A helix-borne glutamate, set among aspartates and next to an arginine, was the most distinctive residue of this site on the phosphatase domain of Arabidopsis thaliana MKP1. All structures and outcomes here were predicted by a model, and none was tested experimentally.

Target sequence: ECSKVADHIYVGGDAVAKDKSILKNNGITHILNCVGFICPEYFKSDFCYRSLWLQDSPSEDITSILYDVFDYFEDVREQSGRIFVHCCQGVSRSTSLVIAYLMWREGQSFDDAFQYVKSARGIADPNMGFACQLLQCQKRVHA

Starting antibody Fv: VH: QVQLVQSGAEVKKPGSSVKVSCKASGGTSTAYAIHWVRQAPGQGLEWIGRIRPFNGKTNYNQKFKGRATITADKSTSTAYMELSSLRSEDTAVYYCARLETKEDDLSDYWGQGTLVTVSS VL: QIQLTQSPSSLSASVGDRVTITCSASSSSNSLYWYQQKPGKAPKAWIYYISNLQSGVPSRFSGSGSGTDYTLTISSLQPEDFATYYCQQLYNYTSTFGGGTKVEIK

The predicted pose of the binder on its target:
Amino acid sequence: ECSKVADHIYVGGDAVAKDKSILKNNGITHILNCVGFICPEYFKSDFCYRSLWLQDSPSEDITSILYDVFDYFEDVREQSGRIFVHCCQGVSRSTSLVIAYLMWREGQSFDDAFQYVKSARGIADPNMGFACQLLQCQKRVHA
Amino acid sequence: QVQLVQSGAEVKKPGSSVKVSCKASGGTSTAYAIHWVRQAPGQGLEWIGRIRPFNGKTNYNQKFKGRATITADKSTSTAYMELSSLRSEDTAVYYCARLETKEDDLSDYWGQGTLVTVSS
Amino acid sequence: QIQLTQSPSSLSASVGDRVTITCSASSSSNSLYWYQQKPGKAPKAWIYYISNLQSGVPSRFSGSGSGTDYTLTISSLQPEDFATYYCQQLYNYTSTFGGGTKVEIK
Repeated sequence: ECSKVADHIYVGGDAVAKDKSILKNNGITHILNCVGFICPEYFKSDFCYRSLWLQDSPSEDITSILYDVFDYFEDVREQSGRIFVHCCQGVSRSTSLVIAYLMWREGQSFDDAFQYVKSARGIADPNMGFACQLLQCQKRVHA
Repeated sequence: QVQLVQSGAEVKKPGSSVKVSCKASGGTSTAYAIHWVRQAPGQGLEWIGRIRPFNGKTNYNQKFKGRATITADKSTSTAYMELSSLRSEDTAVYYCARLETKEDDLSDYWGQGTLVTVSS
Repeated sequence: QIQLTQSPSSLSASVGDRVTITCSASSSSNSLYWYQQKPGKAPKAWIYYISNLQSGVPSRFSGSGSGTDYTLTISSLQPEDFATYYCQQLYNYTSTFGGGTKVEIK
């Protein structure tokens, strides 16, 4: 339900985002809300929030925001924080951002990063457009 | 294996500037911040600032804001720290460092240090 | 800006002694590190996130603390432990070091 998918990074859906005790028990300090137009910032006094407005659509452009997301993940890591990244179900939008981060930070191929995230969260399944975008930007994020 | 190699020692006059380089080799990820730390003779460590090479984002110790400028060149895997308006109190060994923090591990890499002597 | 007060500034001890070094911060942060430095050498990270030992650090070292008060303890001092130890805290994207504690042979 709340899955640790990488060092300092946790993924889940709205059900976890609404549950303060699960977030606290996992030591969450920061939240990246991929669906700001649907989900509010439920616990603003307890966690540091950043919201994005991503649709789960093959036509949604995630490539343009990647380096800003990477910078935020690095800010959280440097502060010894733990970041919870969520969309509605924790399947496509949130997992796509984490896959991209592993490609960039660890130098992994899309396939290797996807399998790494999927081994930790079996329901991870980026939509076709997100998968294509990440494959297309692989050379750039590896540069 | 990551190595950080710094430029050589410098002797400077008060009021001038110095620019120290720090070249990374053997694992040149741009994800990790490069920190600058100095140590005056017989004194403790003093943090100057840091840079994140992939986007050039910097943060400085307030004491050095306005005098220190930290930059990076991704194409050469080299970071730079420039300190202006030098005073005798700026005589120190200047280090660069890269900290690779993970939840259950830390790898720290330090340059060999660059002695900067400011004398009239 | 963070302030760290480290004490003592120096101490003399014998092999086998228990040694305790303290670091008191103006702000609370879990990003508290300890470094060991030997003369003429760059510092080395020793303890990270208050209490986690760096790889290769002997188990006689321990770190503890919460809030604004932190300690580094050496349970039984060995000859290779004579060095200067620094605490460092990261808070709000900036950092500072404590003044250092020099551990000398008696």

H: and L: mark the binder's heavy and light chains, each numbered sequentially, and target residues have no prefix.

That glutamate, Glu78, began in salt bridges with H:Arg50 and H:Arg52, while H:Arg52 and H:Lys57 paired with Asp71 and Asp75. H:Ala31 and H:Phe54 lay against Trp104, CDR-H3 reached Arg77 and Lys4, and the light chain met Gln79 and Ser80. Each candidate was made from, and compared with, the best design so far, called the template.

## Candidate 1

Changing H:phenylalanine 54 to methionine and H:asparagine 55 to tyrosine gave a candidate that ranked far lower. In the template, these CDR-H2 neighbours supplied a ring against Asp71 and Trp104 and a hydrogen bond to Asp71. Afterwards the model could not place the antibody reliably, so neither substitution could be singled out.

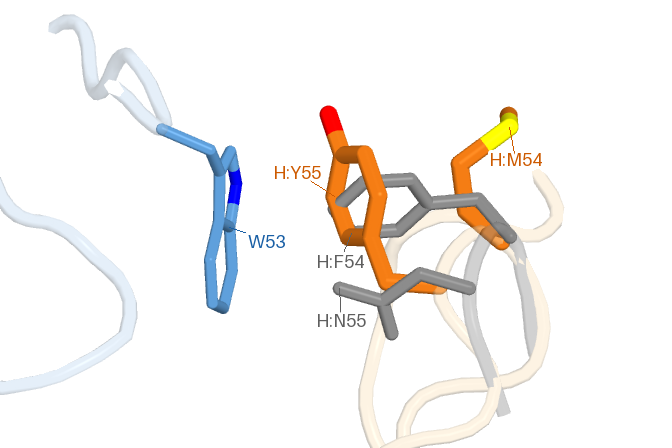
H:phenylalanine 54 to methionine and H:asparagine 55 to tyrosine, with old side chains in gray, new ones in orange and target Trp53 in blue. Throughout, dashed lines are the polar contacts of just the one model drawn; only those that persist from model to model count as bonds in the text.

## Candidate 2

H:alanine 31 to histidine, H:threonine 101 to methionine and H:lysine 102 to threonine probably came out behind in the prediction. The histidine stayed against Trp104 and Arg105, and position 102 had little contact to lose. The methionine rested on Glu78 without the threonine's hydrogen bonds to Arg77, and H:Tyr32 let go of Arg105. A looser hold on those arginines may have been the cost, and the template stayed.

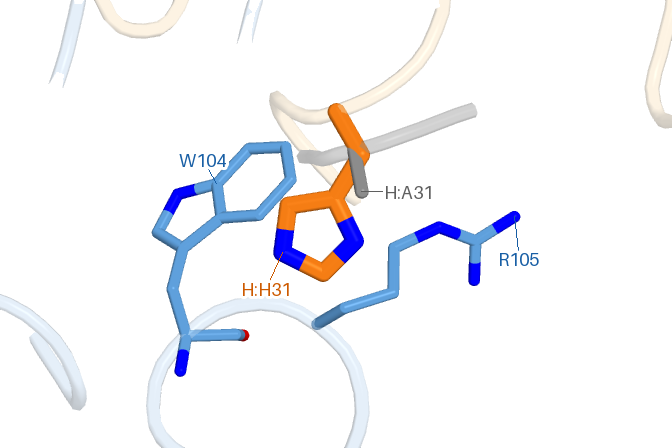
H:alanine 31 to histidine, beside target Trp104 and Arg105.

## Candidate 3

Substituting H:arginine 52 to lysine left the ranking about level. The lysine kept the CDR-H2 salt bridges to Asp71 and Asp75 but lost Glu74 and Glu78, while L:Tyr49 and L:Leu90 closed in on Glu78. Either positive side chain seemed to suit this acidic patch, and the template kept arginine.

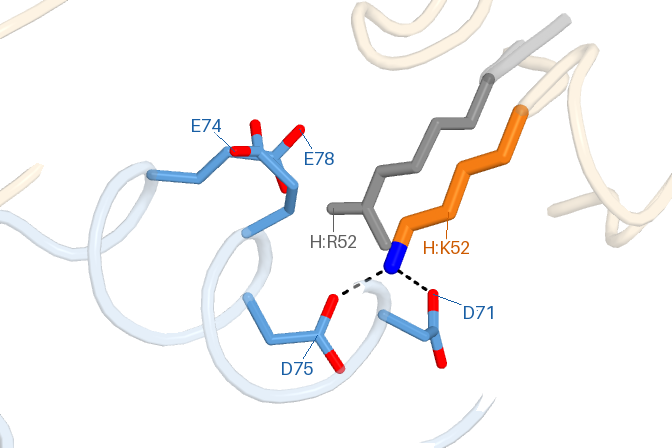
H:arginine 52 to lysine, with target Asp71, Glu74, Asp75 and Glu78.

## Candidate 4

With H:tyrosine 32 to tryptophan, H:arginine 52 to lysine and H:asparagine 55 to arginine, the antibody was expected to be a much weaker binder. The original residues had engaged Arg77, Arg105 and the acidic patch, and no dependable arrangement replaced theirs. Since the lysine alone had been tolerated, suspicion fell on the bulkier residues at 32 and 55, or on the combination.

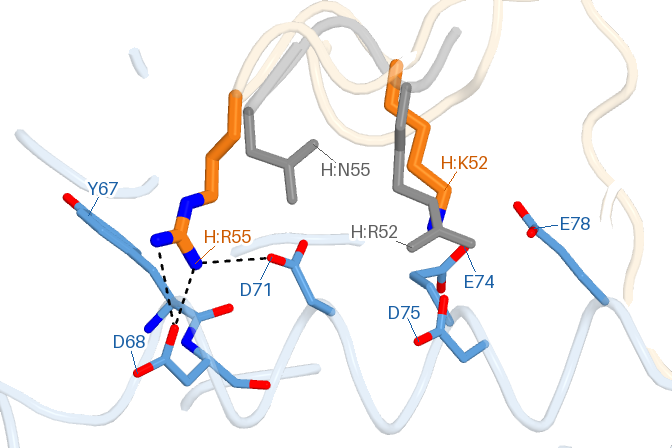
H:arginine 52 to lysine and H:asparagine 55 to arginine, with target Tyr67, Asp68, Asp71, Glu74, Asp75 and Glu78.

## Candidate 5

Changing H:alanine 31 to valine, H:threonine 101 to isoleucine and L:leucine 90 to phenylalanine gave a candidate that ranked far higher and became the template. The valine kept the contacts with Trp104 and Arg105. The isoleucine lay along Arg77 instead of hydrogen bonding to it, and its backbone bonded to Arg105. In CDR-L3, the phenylalanine pressed against Glu78, which the leucine had only grazed.

Arginine and glutamate have carbon stems beneath their charged tips, so larger nonpolar side chains plausibly covered them better. This candidate alone could not divide the credit.

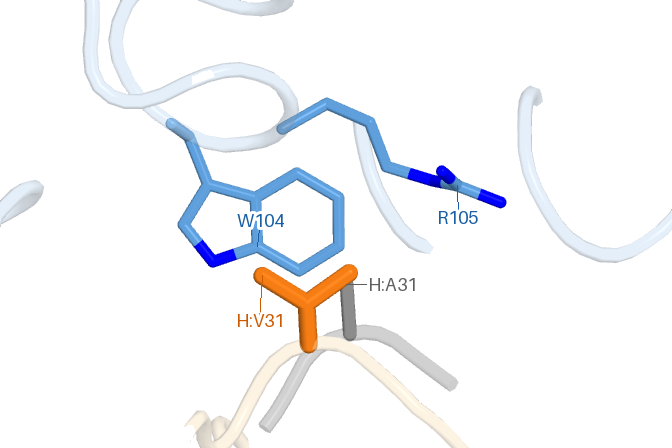
H:alanine 31 to valine, beside target Trp104 and Arg105.

## Candidate 6

L:tyrosine 93 to asparagine made no real difference to the ranking and was not kept. The ring had rested on Asp75, whereas the asparagine only brushed Asp75, Glu78 and Gln79. That CDR-L3 contact apparently contributed little.

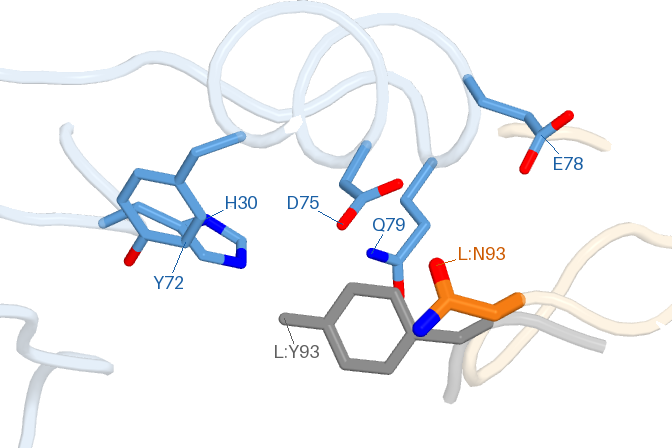
L:tyrosine 93 to asparagine, with target Tyr72, Asp75, Glu78 and Gln79.

## Candidate 7

L:tyrosine 49 to histidine was expected to help slightly and was carried forward. This CDR-L2 position stayed against Ser80 and traded a hydrogen bond to the Arg77 backbone for one to Ser80. Elsewhere H:Tyr32 bonded to Arg105 and H:Glu103 paired with Arg82, while H:Arg50 lost its bridge to Asp75. The small gain may have reflected those wider shifts.

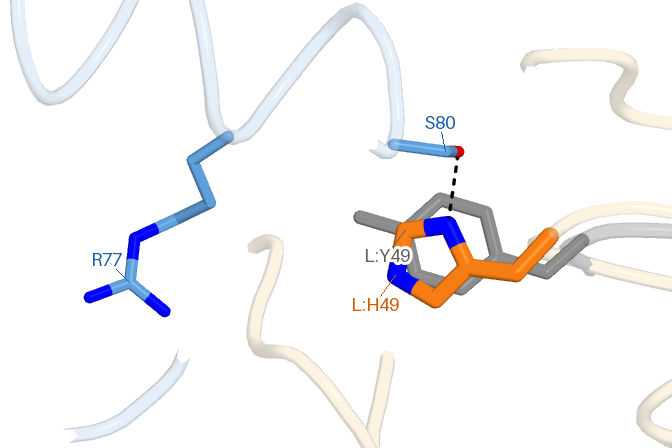
L:tyrosine 49 to histidine, beside target Arg77 and Ser80.

## Candidate 8

H:phenylalanine 54 to valine, H:lysine 102 to glutamate and H:aspartate 104 to tyrosine came out far behind in the prediction. The phenylalanine had been touching Tyr67 and Trp104, while the two CDR-H3 residues had little or no contact. The new complex was too uncertain to interpret. Valine may have been too short, but the charge reversal or the added tyrosine could also have disturbed CDR-H3.

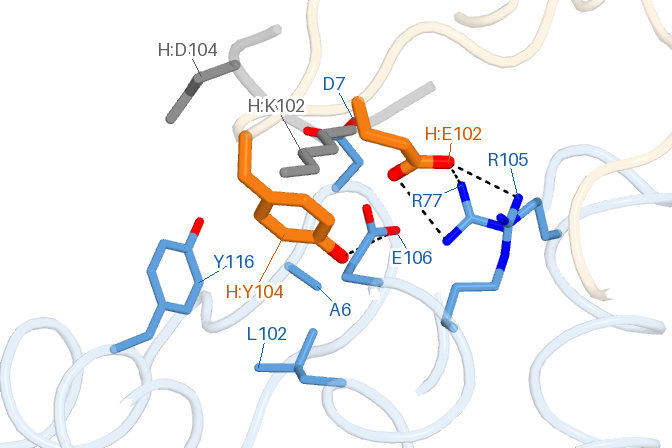
H:lysine 102 to glutamate and H:aspartate 104 to tyrosine, with target residues including Asp7, Arg77, Arg105 and Glu106.

## Candidate 9

The pairing of H:phenylalanine 54 to leucine and H:glutamate 103 to aspartate ranked on a par with the template, which stayed. Leucine kept Tyr67 and Trp104 and added Phe70, suggesting that this aromatic patch did not demand a ring. The shorter aspartate lost the salt bridges to Lys4 and Arg82 and sat near the like charge of Glu106. Either those bridges mattered little or gains around CDR-H2 offset them.

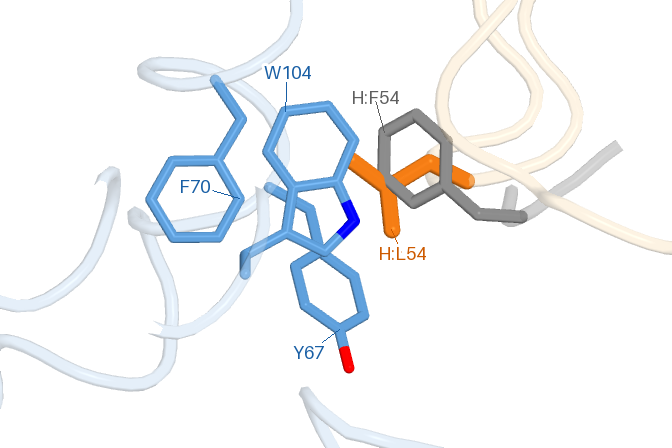
H:phenylalanine 54 to leucine, with target Tyr67, Phe70 and Trp104.

## Candidate 10

L:phenylalanine 90 to glutamate was expected to hurt badly. Where the ring had covered Glu78, a negative charge now faced it. Lost packing and repulsion were the likely causes, and farther away H:Tyr32 lost Arg105 and H:Phe54 lost Tyr67.

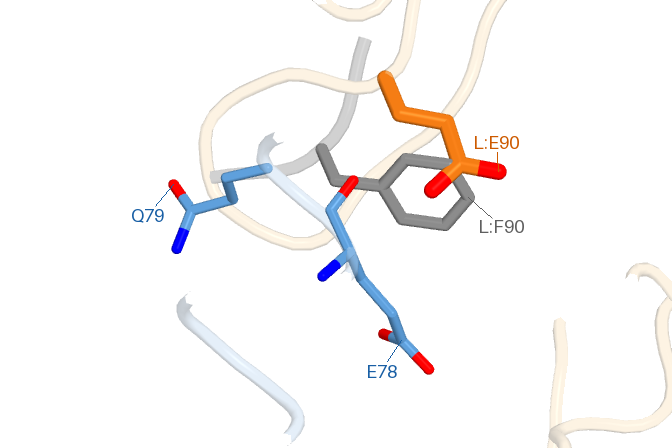
L:phenylalanine 90 to glutamate, beside target Glu78 and Gln79.

## Candidate 11

H:asparagine 55 to serine, L:histidine 49 to tyrosine and L:asparagine 92 to serine came out slightly ahead in the prediction, and all entered the template. H:Ser55 settled against Tyr67, which the asparagine had scarcely reached. The restored L:Tyr49 bonded to the Arg77 backbone again, and L:Ser92 remained at the fringe of Asp75 and Gln79. A small residue at 55 may have allowed a closer fit, though it was never tested alone.

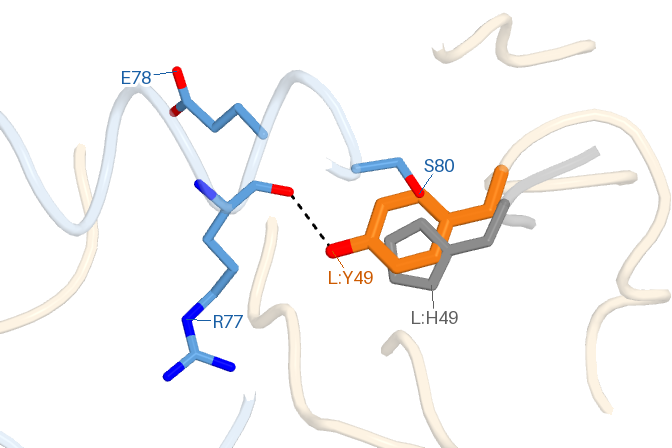
L:histidine 49 to tyrosine, with target Arg77, Glu78 and Ser80.

## Candidate 12

Returning L:phenylalanine 90 to leucine made the design rank far lower. Close contact with Glu78 dwindled to a graze, L:Tyr33 lost its hydrogen bond to the Glu78 backbone, and L:Ser31 left Gln79. New salt bridges from H:Arg50 and H:Arg52 to Asp75 did not compensate.

This reversal isolated one substitution from candidate 5 and showed that the ring mattered in the current template. Since leucine is also nonpolar, the reach or flat face of phenylalanine probably made the difference.

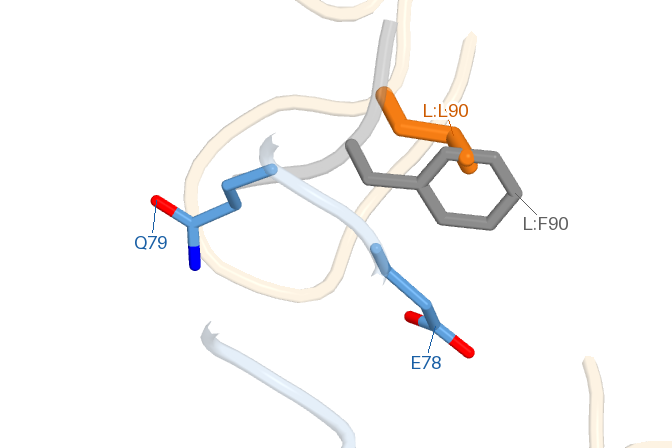
L:phenylalanine 90 to leucine, beside target Glu78 and Gln79.

## Candidate 13

With H:glutamate 100 to tyrosine, the antibody was expected to be a far weaker binder. The glutamate had made no consistent contact with the target, and the variant had no trustworthy placement, so contacts did not explain the drop. The glutamate may have supported the shape of CDR-H3.

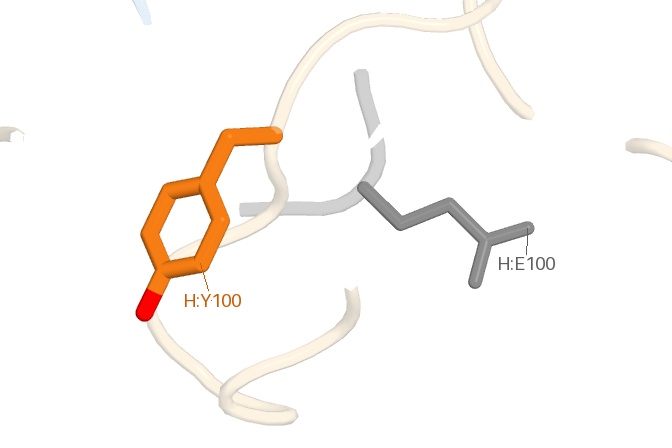
H:glutamate 100 to tyrosine, with no target residue near enough to draw.

## Candidate 14

Together, H:lysine 57 to asparagine, H:isoleucine 101 to aspartate and L:serine 31 to glutamine ranked much lower. The old residues had provided a salt bridge to Asp71, nonpolar cover for Arg77 and Glu78, and a hydrogen bond to the Glu78 backbone. The model found no convincing complex without them. Making the binder more negative opposite an acidic helix was one plausible cause.

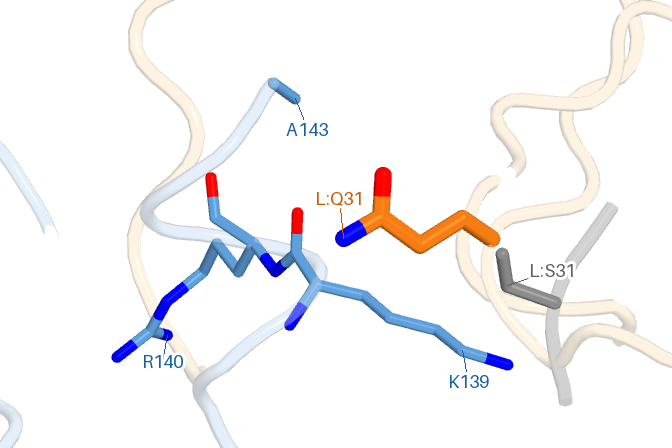
L:serine 31 to glutamine, with target Lys139, Arg140 and Ala143.

## Candidate 15

Together, H:aspartate 105 to serine and L:leucine 32 to methionine ranked slightly higher and became the template. Neither position touched the target consistently before or after, so any effect was presumably indirect, through loop shape or reduced negative charge. Elsewhere H:Thr30 gained a hydrogen bond to the Ala143 backbone, and H:Phe54 exchanged contact with Asp71 for Val141.

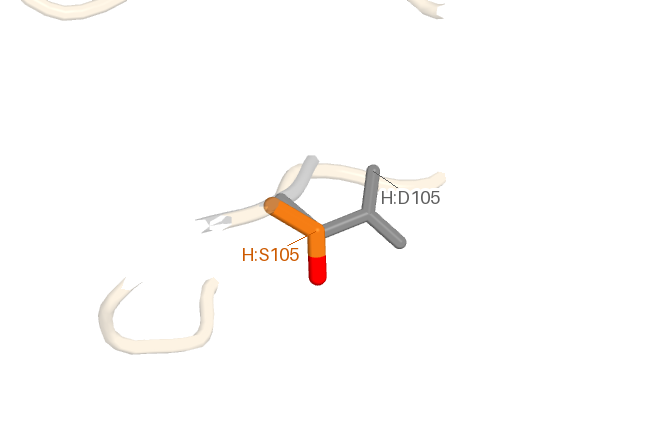
H:aspartate 105 to serine, with no target residue near enough to draw.

## Candidate 16

L:asparagine 30 to arginine and L:tyrosine 93 to glycine finished about even with the template and were not adopted. The arginine reached Thr29, which the asparagine had only skimmed. The glycine gave up packing against Asp71, Tyr72 and Asp75 and a hydrogen bond to target Arg50, while H:Arg50 and H:Arg52 formed bridges to Asp75. As in candidate 6, the tyrosine looked replaceable.

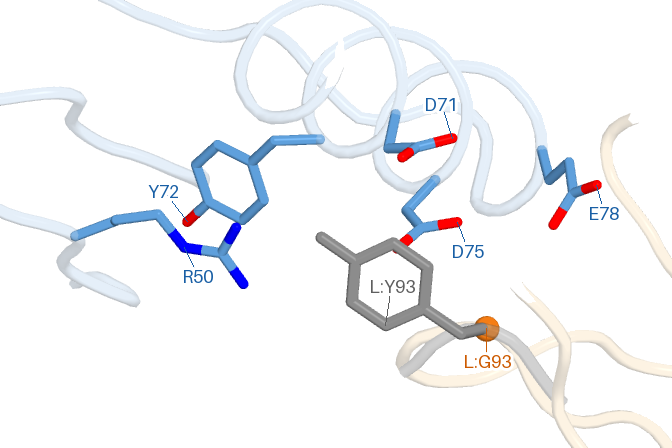
L:tyrosine 93 to glycine, with target Arg50, Asp71, Tyr72, Asp75 and Glu78.

## The best design and what the predictions favored

Candidate 15 was the best overall and ranked far higher than the start, with a confidently predicted interface. It carried H:Val31, H:Ser55, H:Ile101, H:Ser105, L:Met32, L:Phe90 and L:Ser92.

Final sequence: VH: QVQLVQSGAEVKKPGSSVKVSCKASGGTSTVYAIHWVRQAPGQGLEWIGRIRPFSGKTNYNQKFKGRATITADKSTSTAYMELSSLRSEDTAVYYCARLEIKEDSLSDYWGQGTLVTVSS VL: QIQLTQSPSSLSASVGDRVTITCSASSSSNSMYWYQQKPGKAPKAWIYYISNLQSGVPSRFSGSGSGTDYTLTISSLQPEDFATYYCQQFYSYTSTFGGGTKVEIK

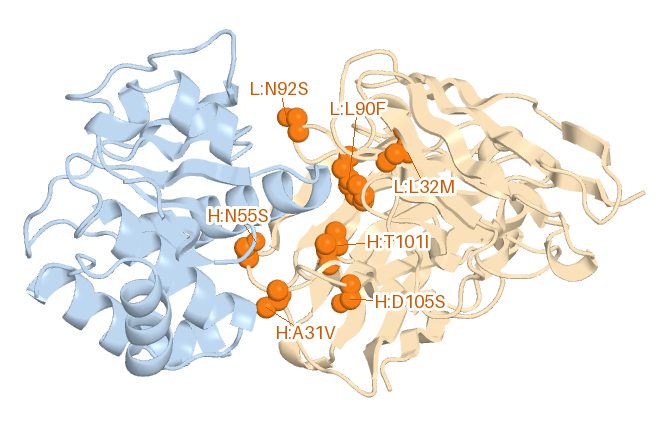
The final complex, with the target in pale blue, the binder in pale orange and side chains that differ from the start as orange spheres.

The predictions most clearly favored phenylalanine at L:90 against Glu78. Around it, they favored a positive residue at H:52 facing the acidic helix, with H:Lys57 alongside, and a sizeable nonpolar residue at H:54, phenylalanine or leucine, against Tyr67, Phe70 and Trp104. H:Val31 on Trp104 and Arg105, H:Ile101 on Arg77 and Glu78, and a small H:Ser55 on Tyr67 belonged to favored combinations, though none was isolated. Tyrosine or histidine served at L:49 beside Ser80, and L:93 tolerated much smaller residues.

The clearest things to avoid were glutamate or leucine at L:90 and tyrosine in place of H:Glu100, despite that position's lack of steady contact. The predictions also disfavored combinations that put a bulky residue at H:55, shortened H:54 to valine, or introduced an acid at H:101 or H:102.